The target is a cupin domain-containing protein from Bradyrhizobium.

Target sequence: MKILVASALATLLVTTASAQDSPFRKELKRGDLTGTNMEIITSTSEIKPGETSTRHIHHGDESYYFLEGGTIELPDGKQVPIPTGSVGLNARDVPHGAYKVVGDKTIKLLTVHIVDKGKPLYDTPPK

Starting minibinder sequence: MSEEEMVNAFIDFVKGQRENYKKMPPKAREEDIENAEKRLEEEKKKGDKNGVRFFEALLDVMKS

In silico complex, binder last:
Amino acid sequence: MKILVASALATLLVTTASAQDSPFRKELKRGDLTGTNMEIITSTSEIKPGETSTRHIHHGDESYYFLEGGTIELPDGKQVPIPTGSVGLNARDVPHGAYKVVGDKTIKLLTVHIVDKGKPLYDTPPK
Amino acid sequence: MSEEEMVNAFIDFVKGQRENYKKMPPKAREEDIENAEKRLEEEKKKGDKNGVRFFEALLDVMKS
Repeated sequence: MKILVASALATLLVTTASAQDSPFRKELKRGDLTGTNMEIITSTSEIKPGETSTRHIHHGDESYYFLEGGTIELPDGKQVPIPTGSVGLNARDVPHGAYKVVGDKTIKLLTVHIVDKGKPLYDTPPK
Repeated sequence: MSEEEMVNAFIDFVKGQRENYKKMPPKAREEDIENAEKRLEEEKKKGDKNGVRFFEALLDVMKS
């Protein structure tokens, strides 16, 4: 328990320095989620062939829609074709996003995050 | 997240996209099927049970 608290503080410091924003994300709109201490954030992301999305979590839920599909390569080398129009959810604190875009198509996402105010949007998952 | 949990999550994801896979251009879909069949055979030779499960699910979705 004591080590986990120290690791969380160190993780927050490192994450804040490196994960304030994804290099691929363009924020379009942000506002308070009515009746809560959370915020709702709409963004697009564009990830070109050869670029890698890193493993991360969010302090809330994320809904995503593939505006343009493509093929991703997982860390173990498995390639997954992702059709345009694909959708999904990343729940609070569930690690995701570890993949490389491959092939010749840029992947484009529309994302909606509903997350805790005052925390970094991207954070480091537990080992 | 364990490898098994990650593979399960991706299987659930591809199953959720069944209608989108049907809408793919036929040539692209056929090429992706051919590639997945090659990968499935490779995973079987390696004895990678999670890889076999993944590509079987992906092929089931793409061929439906």

All structures and binding outcomes here are computed predictions, not laboratory measurements.

Q: How does predicted binding shift, if at all, on changing the binder's glutamate 3 to methionine?

A: It shifts downward, so the starting sequence remains the working design. In helix 1, Glu3 lies near the target's similarly charged Asp76, which Met3 only grazes. Binder Asp48 also gains a salt bridge to target Lys78. Both changes look helpful, so the contacts do not explain the loss.

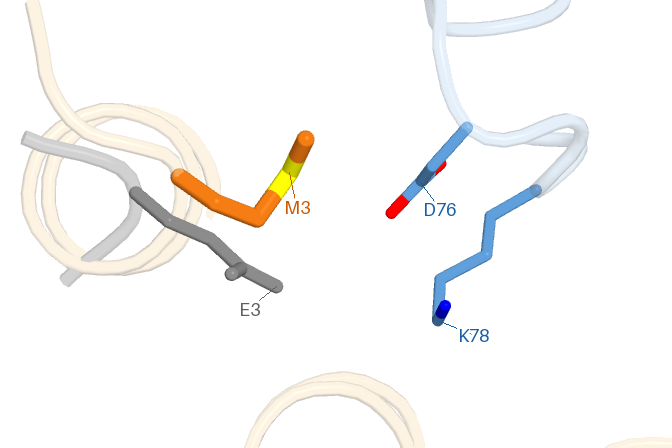
Glutamate 3 to methionine, with the old side chain gray, the new one orange, and target Asp76 and Lys78 blue. In every panel, a dashed line is a polar contact in that particular model; the text counts only contacts that most of the models share.

Q: Is changing the binder's glutamine 17 to arginine deleterious to predicted binding?

A: Yes, severely. From helix 1, Gln17 rests against target Ser86 and hydrogen-bonds to the Val87 backbone. The variant has no reliable placement, perhaps because arginine is too long to reproduce that bond.

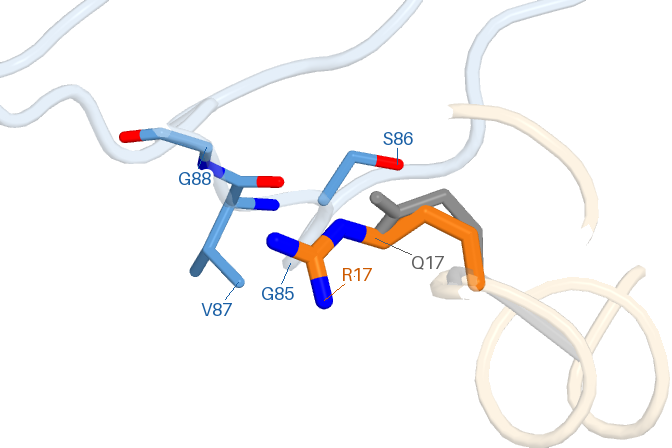
Glutamine 17 to arginine, overlaid on the earlier pose beside target Ser86 and Val87.

Q: Assume the binder takes tyrosine 21 to methionine and phenylalanine 54 to alanine. Is binding predicted to drop?

A: Yes, steeply. Tyr21 in helix 1 lies against target Pro81 and Pro83 and hydrogen-bonds to the Pro81 backbone, while Phe54 in helix 3 covers target Lys78 and Val80. Without these rings no dependable complex emerges, though either substitution could be responsible.

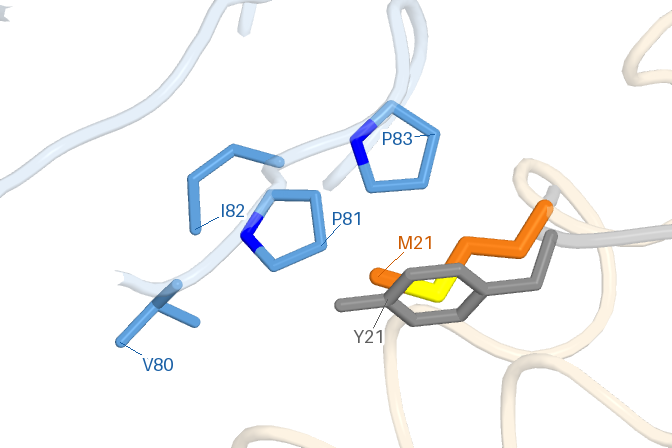
Tyrosine 21 to methionine, overlaid on the earlier pose near target Pro81 and Pro83.

Q: What is the computed outcome of changing the binder's tyrosine 21 to alanine and phenylalanine 54 to tyrosine?

A: A large reduction, with the binder's position left uncertain. Alanine probably cannot reach the target's prolines, and Tyr54 would bring a polar hydroxyl toward target Val80. The two effects cannot be separated.

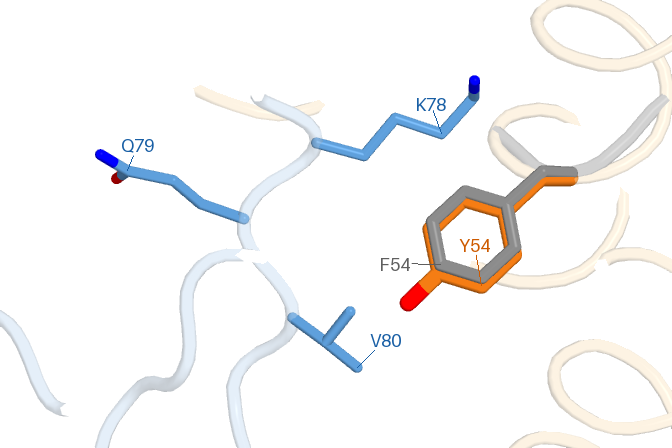
Phenylalanine 54 to tyrosine, overlaid on the earlier pose near target Lys78 and Val80.

Q: True or false: changing the binder's glutamine 17 to glycine would favor predicted binding.

A: False; it is strongly disfavored, and no clear docking emerges. Glycine has no side chain to reach target Ser86 or Val87, and can loosen a helix. Together with the arginine result, this suggests that glutamine's length and amide suit the site.

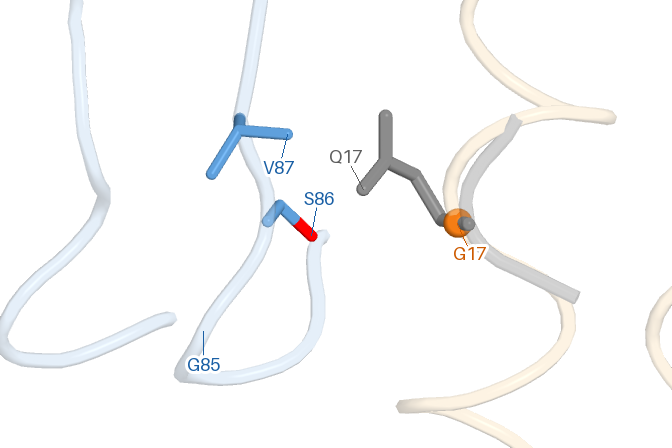
Glutamine 17 to glycine, overlaid on the earlier pose beside target Ser86 and Val87.

Q: Does changing the binder's phenylalanine 10 to methionine and asparagine 35 to arginine help or harm predicted binding?

A: It helps, and both substitutions enter the working design. In helix 1, Phe10 contacts target Leu74, whereas Met10 reaches Val80 too, perhaps because a flexible chain fits this hydrophobic patch better. Position 35 in helix 2 makes no lasting contact before or after, but neither substitution can be credited alone.

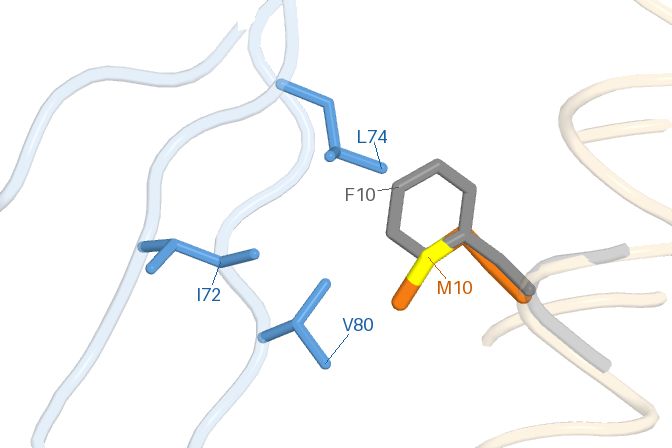
Phenylalanine 10 to methionine, with target Ile72, Leu74 and Val80.

Q: How does modelled binding shift, if at all, on changing the binder's arginine 39 to glutamine?

A: It shifts upward, and Gln39 is kept. From helix 2, Arg39 only brushes target Gly77 and Gln79. Glutamine settles against Gln79 and hydrogen-bonds to its backbone, a plausible role for an amide beside a strand. Binder Glu43 and Asp48 gain salt bridges to target Lys78, which may also help. Meanwhile, binder Phe54 leaves that lysine, and binder Glu3 is no longer near target Asp76.

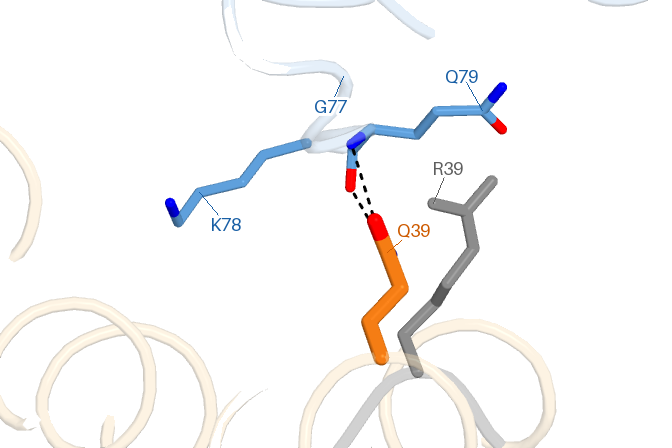
Arginine 39 to glutamine, with target Gly77, Lys78 and Gln79.

Q: Is changing the binder's aspartate 32 to tyrosine deleterious to expected binding?

A: Yes, highly so. Asp32 in helix 2 sits against target Pro81, and the variant cannot be placed with confidence. There may be too little room for a bulky ring.

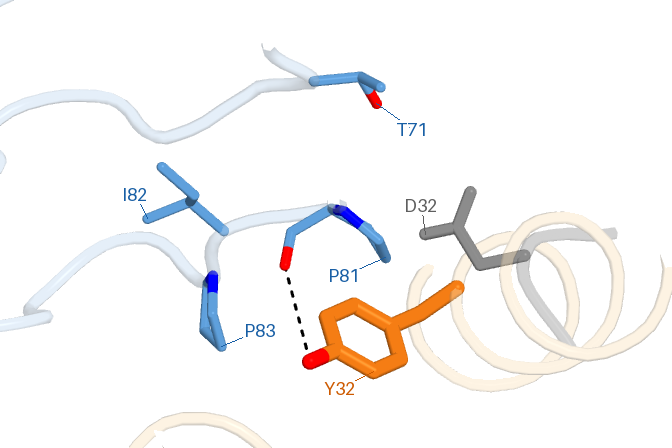
Aspartate 32 to tyrosine, with target Thr71, Pro81 and Pro83.

Q: Suppose the binder takes phenylalanine 13 to tryptophan. Is binding predicted to drop?

A: No, it is predicted to rise, and Trp13 joins the working design. Phe13 in helix 1 lies against target Tyr64 and Ile82. Tryptophan keeps the Ile82 contact, adds Ser86 and hydrogen-bonds to Tyr64. Its larger ring system carries an NH donor that phenylalanine lacks, which may explain the gain.

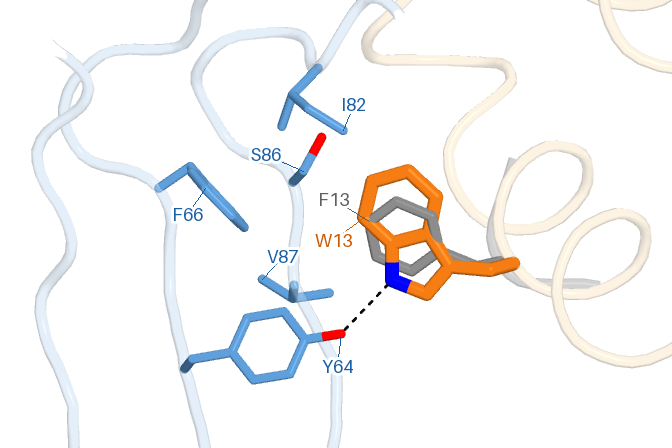
Phenylalanine 13 to tryptophan, with target Tyr64, Ile82 and Ser86.

Q: What is the predicted outcome of changing the binder's glycine 51 to tyrosine?

A: No meaningful shift, so Gly51 stays. This helix 3 glycine scarcely meets target Lys78, whereas tyrosine leans on it and hydrogen-bonds to target Asp76. Binder Lys46 also comes near that lysine, and repulsion may offset the new contacts.

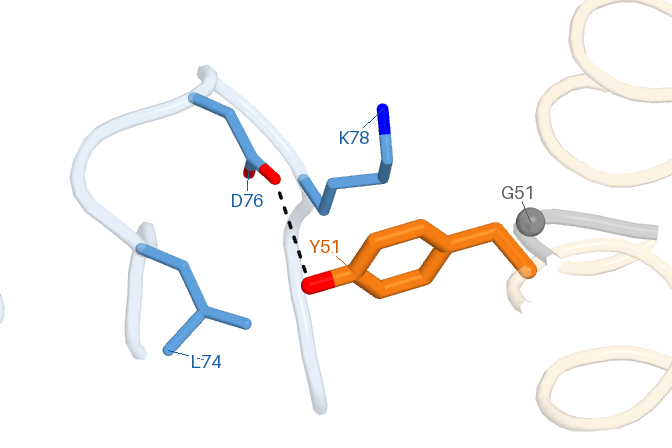
Glycine 51 to tyrosine, with target Leu74, Asp76 and Lys78.

Q: True or false: changing the binder's methionine 10 to alanine and glutamine 39 to methionine would favor computed binding.

A: False; it is heavily disfavored. Ala10 loses hold of target Leu74, while Met39 still touches target Gln79 but lacks the backbone hydrogen bond. The binder also shifts position. Either loss could contribute.

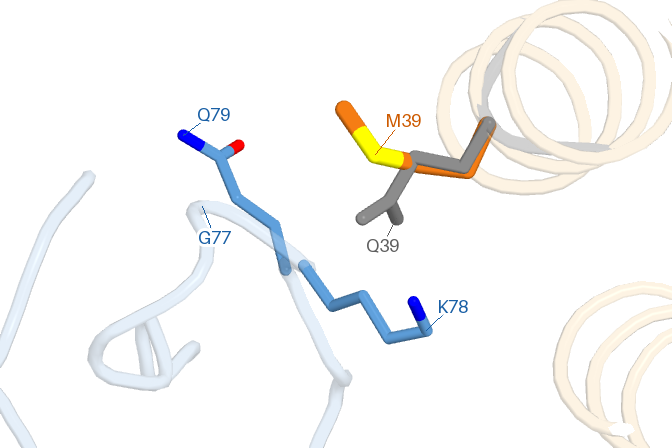
Glutamine 39 to methionine near target Gln79, with the old binder overlaid on the new pose.

Q: Does changing the binder's tyrosine 21 to phenylalanine help or harm modelled binding?

A: It harms it greatly. The ring still meets target Pro81 and Pro83, but removing the hydroxyl removes the bond to the Pro81 backbone. Binder Lys46 also nears target Lys78, as it does in the neutral Tyr51 design, so the missing hydrogen bond seems the likelier cause.

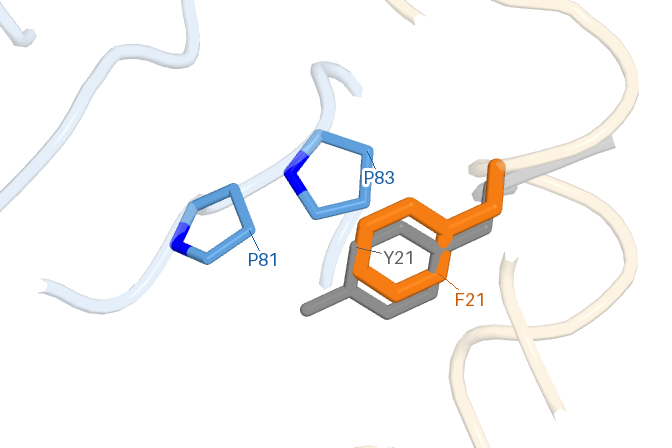
Tyrosine 21 to phenylalanine, with target Pro81 and Pro83.

Q: How does predicted binding shift, if at all, on changing the binder's arginine 35 to leucine and phenylalanine 54 to histidine?

A: It shifts far downward. Arg35 skims target Thr71 and Gln79, and leucine skims only Gln79. Phe54 presses on target Val80, whereas the smaller, more polar histidine merely grazes Leu74, Lys78 and Val80. Binder Lys46 again approaches target Lys78. Poorer hydrophobic packing is a plausible cause, but neither substitution is tested alone.

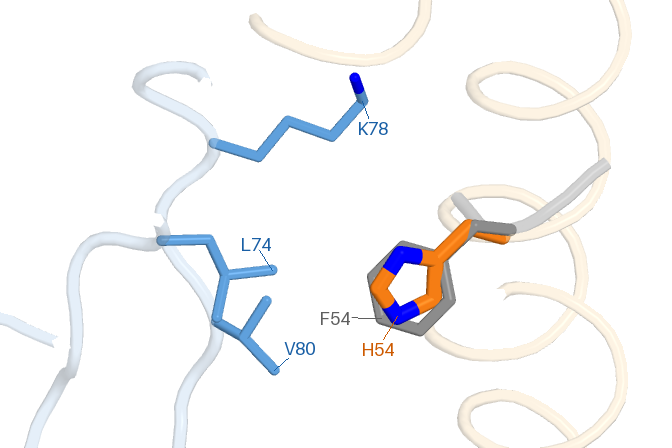
Phenylalanine 54 to histidine, with target Leu74, Lys78 and Val80.

Q: Is changing the binder's glutamine 17 to lysine and glutamine 39 to leucine deleterious to computed binding?

A: Yes, very much so, and no trustworthy arrangement is found. The pair removes the amides that bond to the target backbone at Val87 and Gln79. Leucine's side chain cannot hydrogen-bond, and charged lysine is probably a poor stand-in.

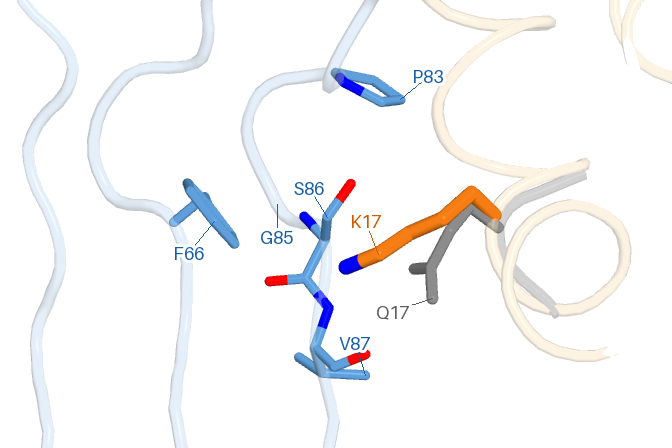
Glutamine 17 to lysine, overlaid on the earlier pose near target Ser86 and Val87.

Q: Assume the binder takes methionine 24 to phenylalanine and phenylalanine 54 to histidine. Is binding predicted to drop?

A: Yes, sharply. In the working design, loop residue Met24 touches target Pro83 and Phe54 touches target Val80. The variant's docking is unresolved. A rigid ring may fit poorly at 24, although His54, shared with an earlier large loss, is also suspect.

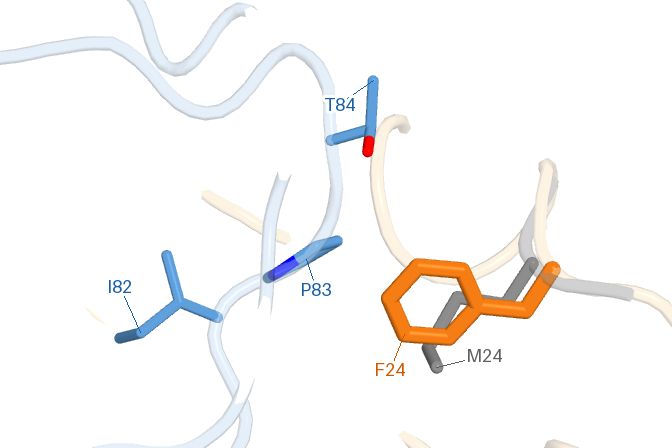
Methionine 24 to phenylalanine, overlaid on the earlier pose near target Pro83 and Thr84.

Q: What is the expected outcome of changing the binder's phenylalanine 54 to tyrosine and leucine 58 to arginine?

A: A large reduction, with no convincing bound structure. The original helix 3 residues cover target Val80 and Pro81. Adding a hydroxyl and a charge probably suits that nonpolar surface badly, though each one's share is unknown.

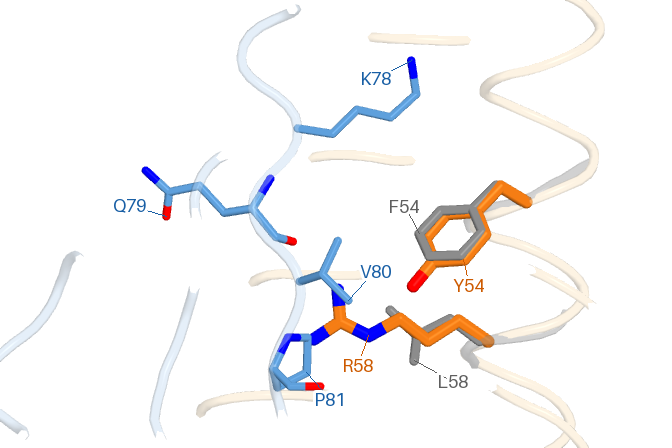
Phenylalanine 54 to tyrosine and leucine 58 to arginine, overlaid on the earlier pose near target Val80 and Pro81.

Q: True or false: changing the binder's asparagine 20 to methionine would favor predicted binding.

A: False; it is greatly disfavored. Asn20 in helix 1 nestles against target Pro83 and Gly85 and hydrogen-bonds to the Gly85 backbone. Methionine holds no stable contact and the binder moves, suggesting that the short amide helps fix its position.

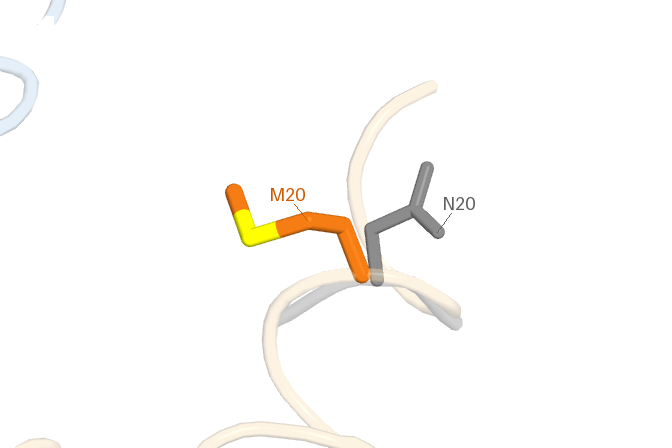
Asparagine 20 to methionine, with the old binder overlaid on the new pose.

Q: Does changing the binder's aspartate 48 to valine help or harm predicted binding?

A: It harms it severely. Asp48 forms a salt bridge from a loop to target Lys78, which uncharged valine cannot do, and the variant has no well-defined placement. Valine's branched side chain may also disturb the loop.

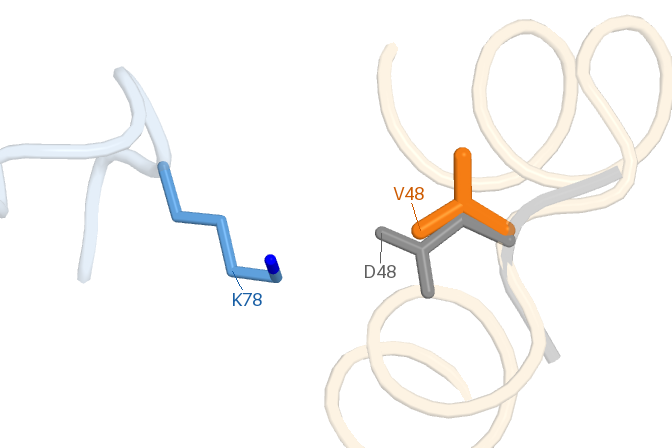
Aspartate 48 to valine, overlaid on the earlier pose beside target Lys78.

The best design overall carries Met10, Trp13, Arg35 and Gln39, and is predicted to bind far better than the starting minibinder.

Final sequence: MSEEEMVNAMIDWVKGQRENYKKMPPKAREEDIERAEKQLEEEKKKGDKNGVRFFEALLDVMKS

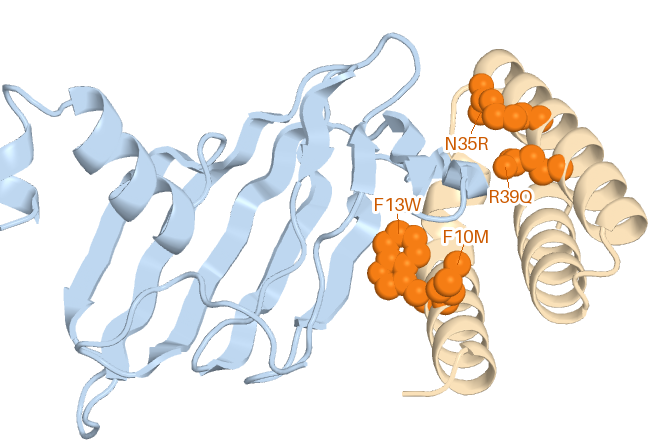
The final complex, with the target pale blue, the binder pale orange, and side chains that differ from the start as orange spheres.

The predictions favor a binder whose side chains hydrogen-bond to the target's backbone. That means amides at binder positions 17, 20 and 39, reaching target Val87, Gly85 and Gln79, and a tyrosine at 21, whose hydroxyl reaches target Pro81. Tryptophan at binder position 13 combines packing with a bond to target Tyr64.

Around these, the favored design places nonpolar Met10, Met24, Phe54 and Leu58 against target Leu74, Pro83, Val80 and Pro81, respectively, although the evidence here comes from paired substitutions. Target Lys78 is met by the binder's acidic Asp48 and aromatic Phe55.

The predictions argue against removing the binder's backbone-bonding groups, putting a bulky ring at 32 or losing the acid at 48, and more tentatively against polar replacements at 54 and 58. Extra contacts alone, as at binder position 51, do not guarantee better predicted binding.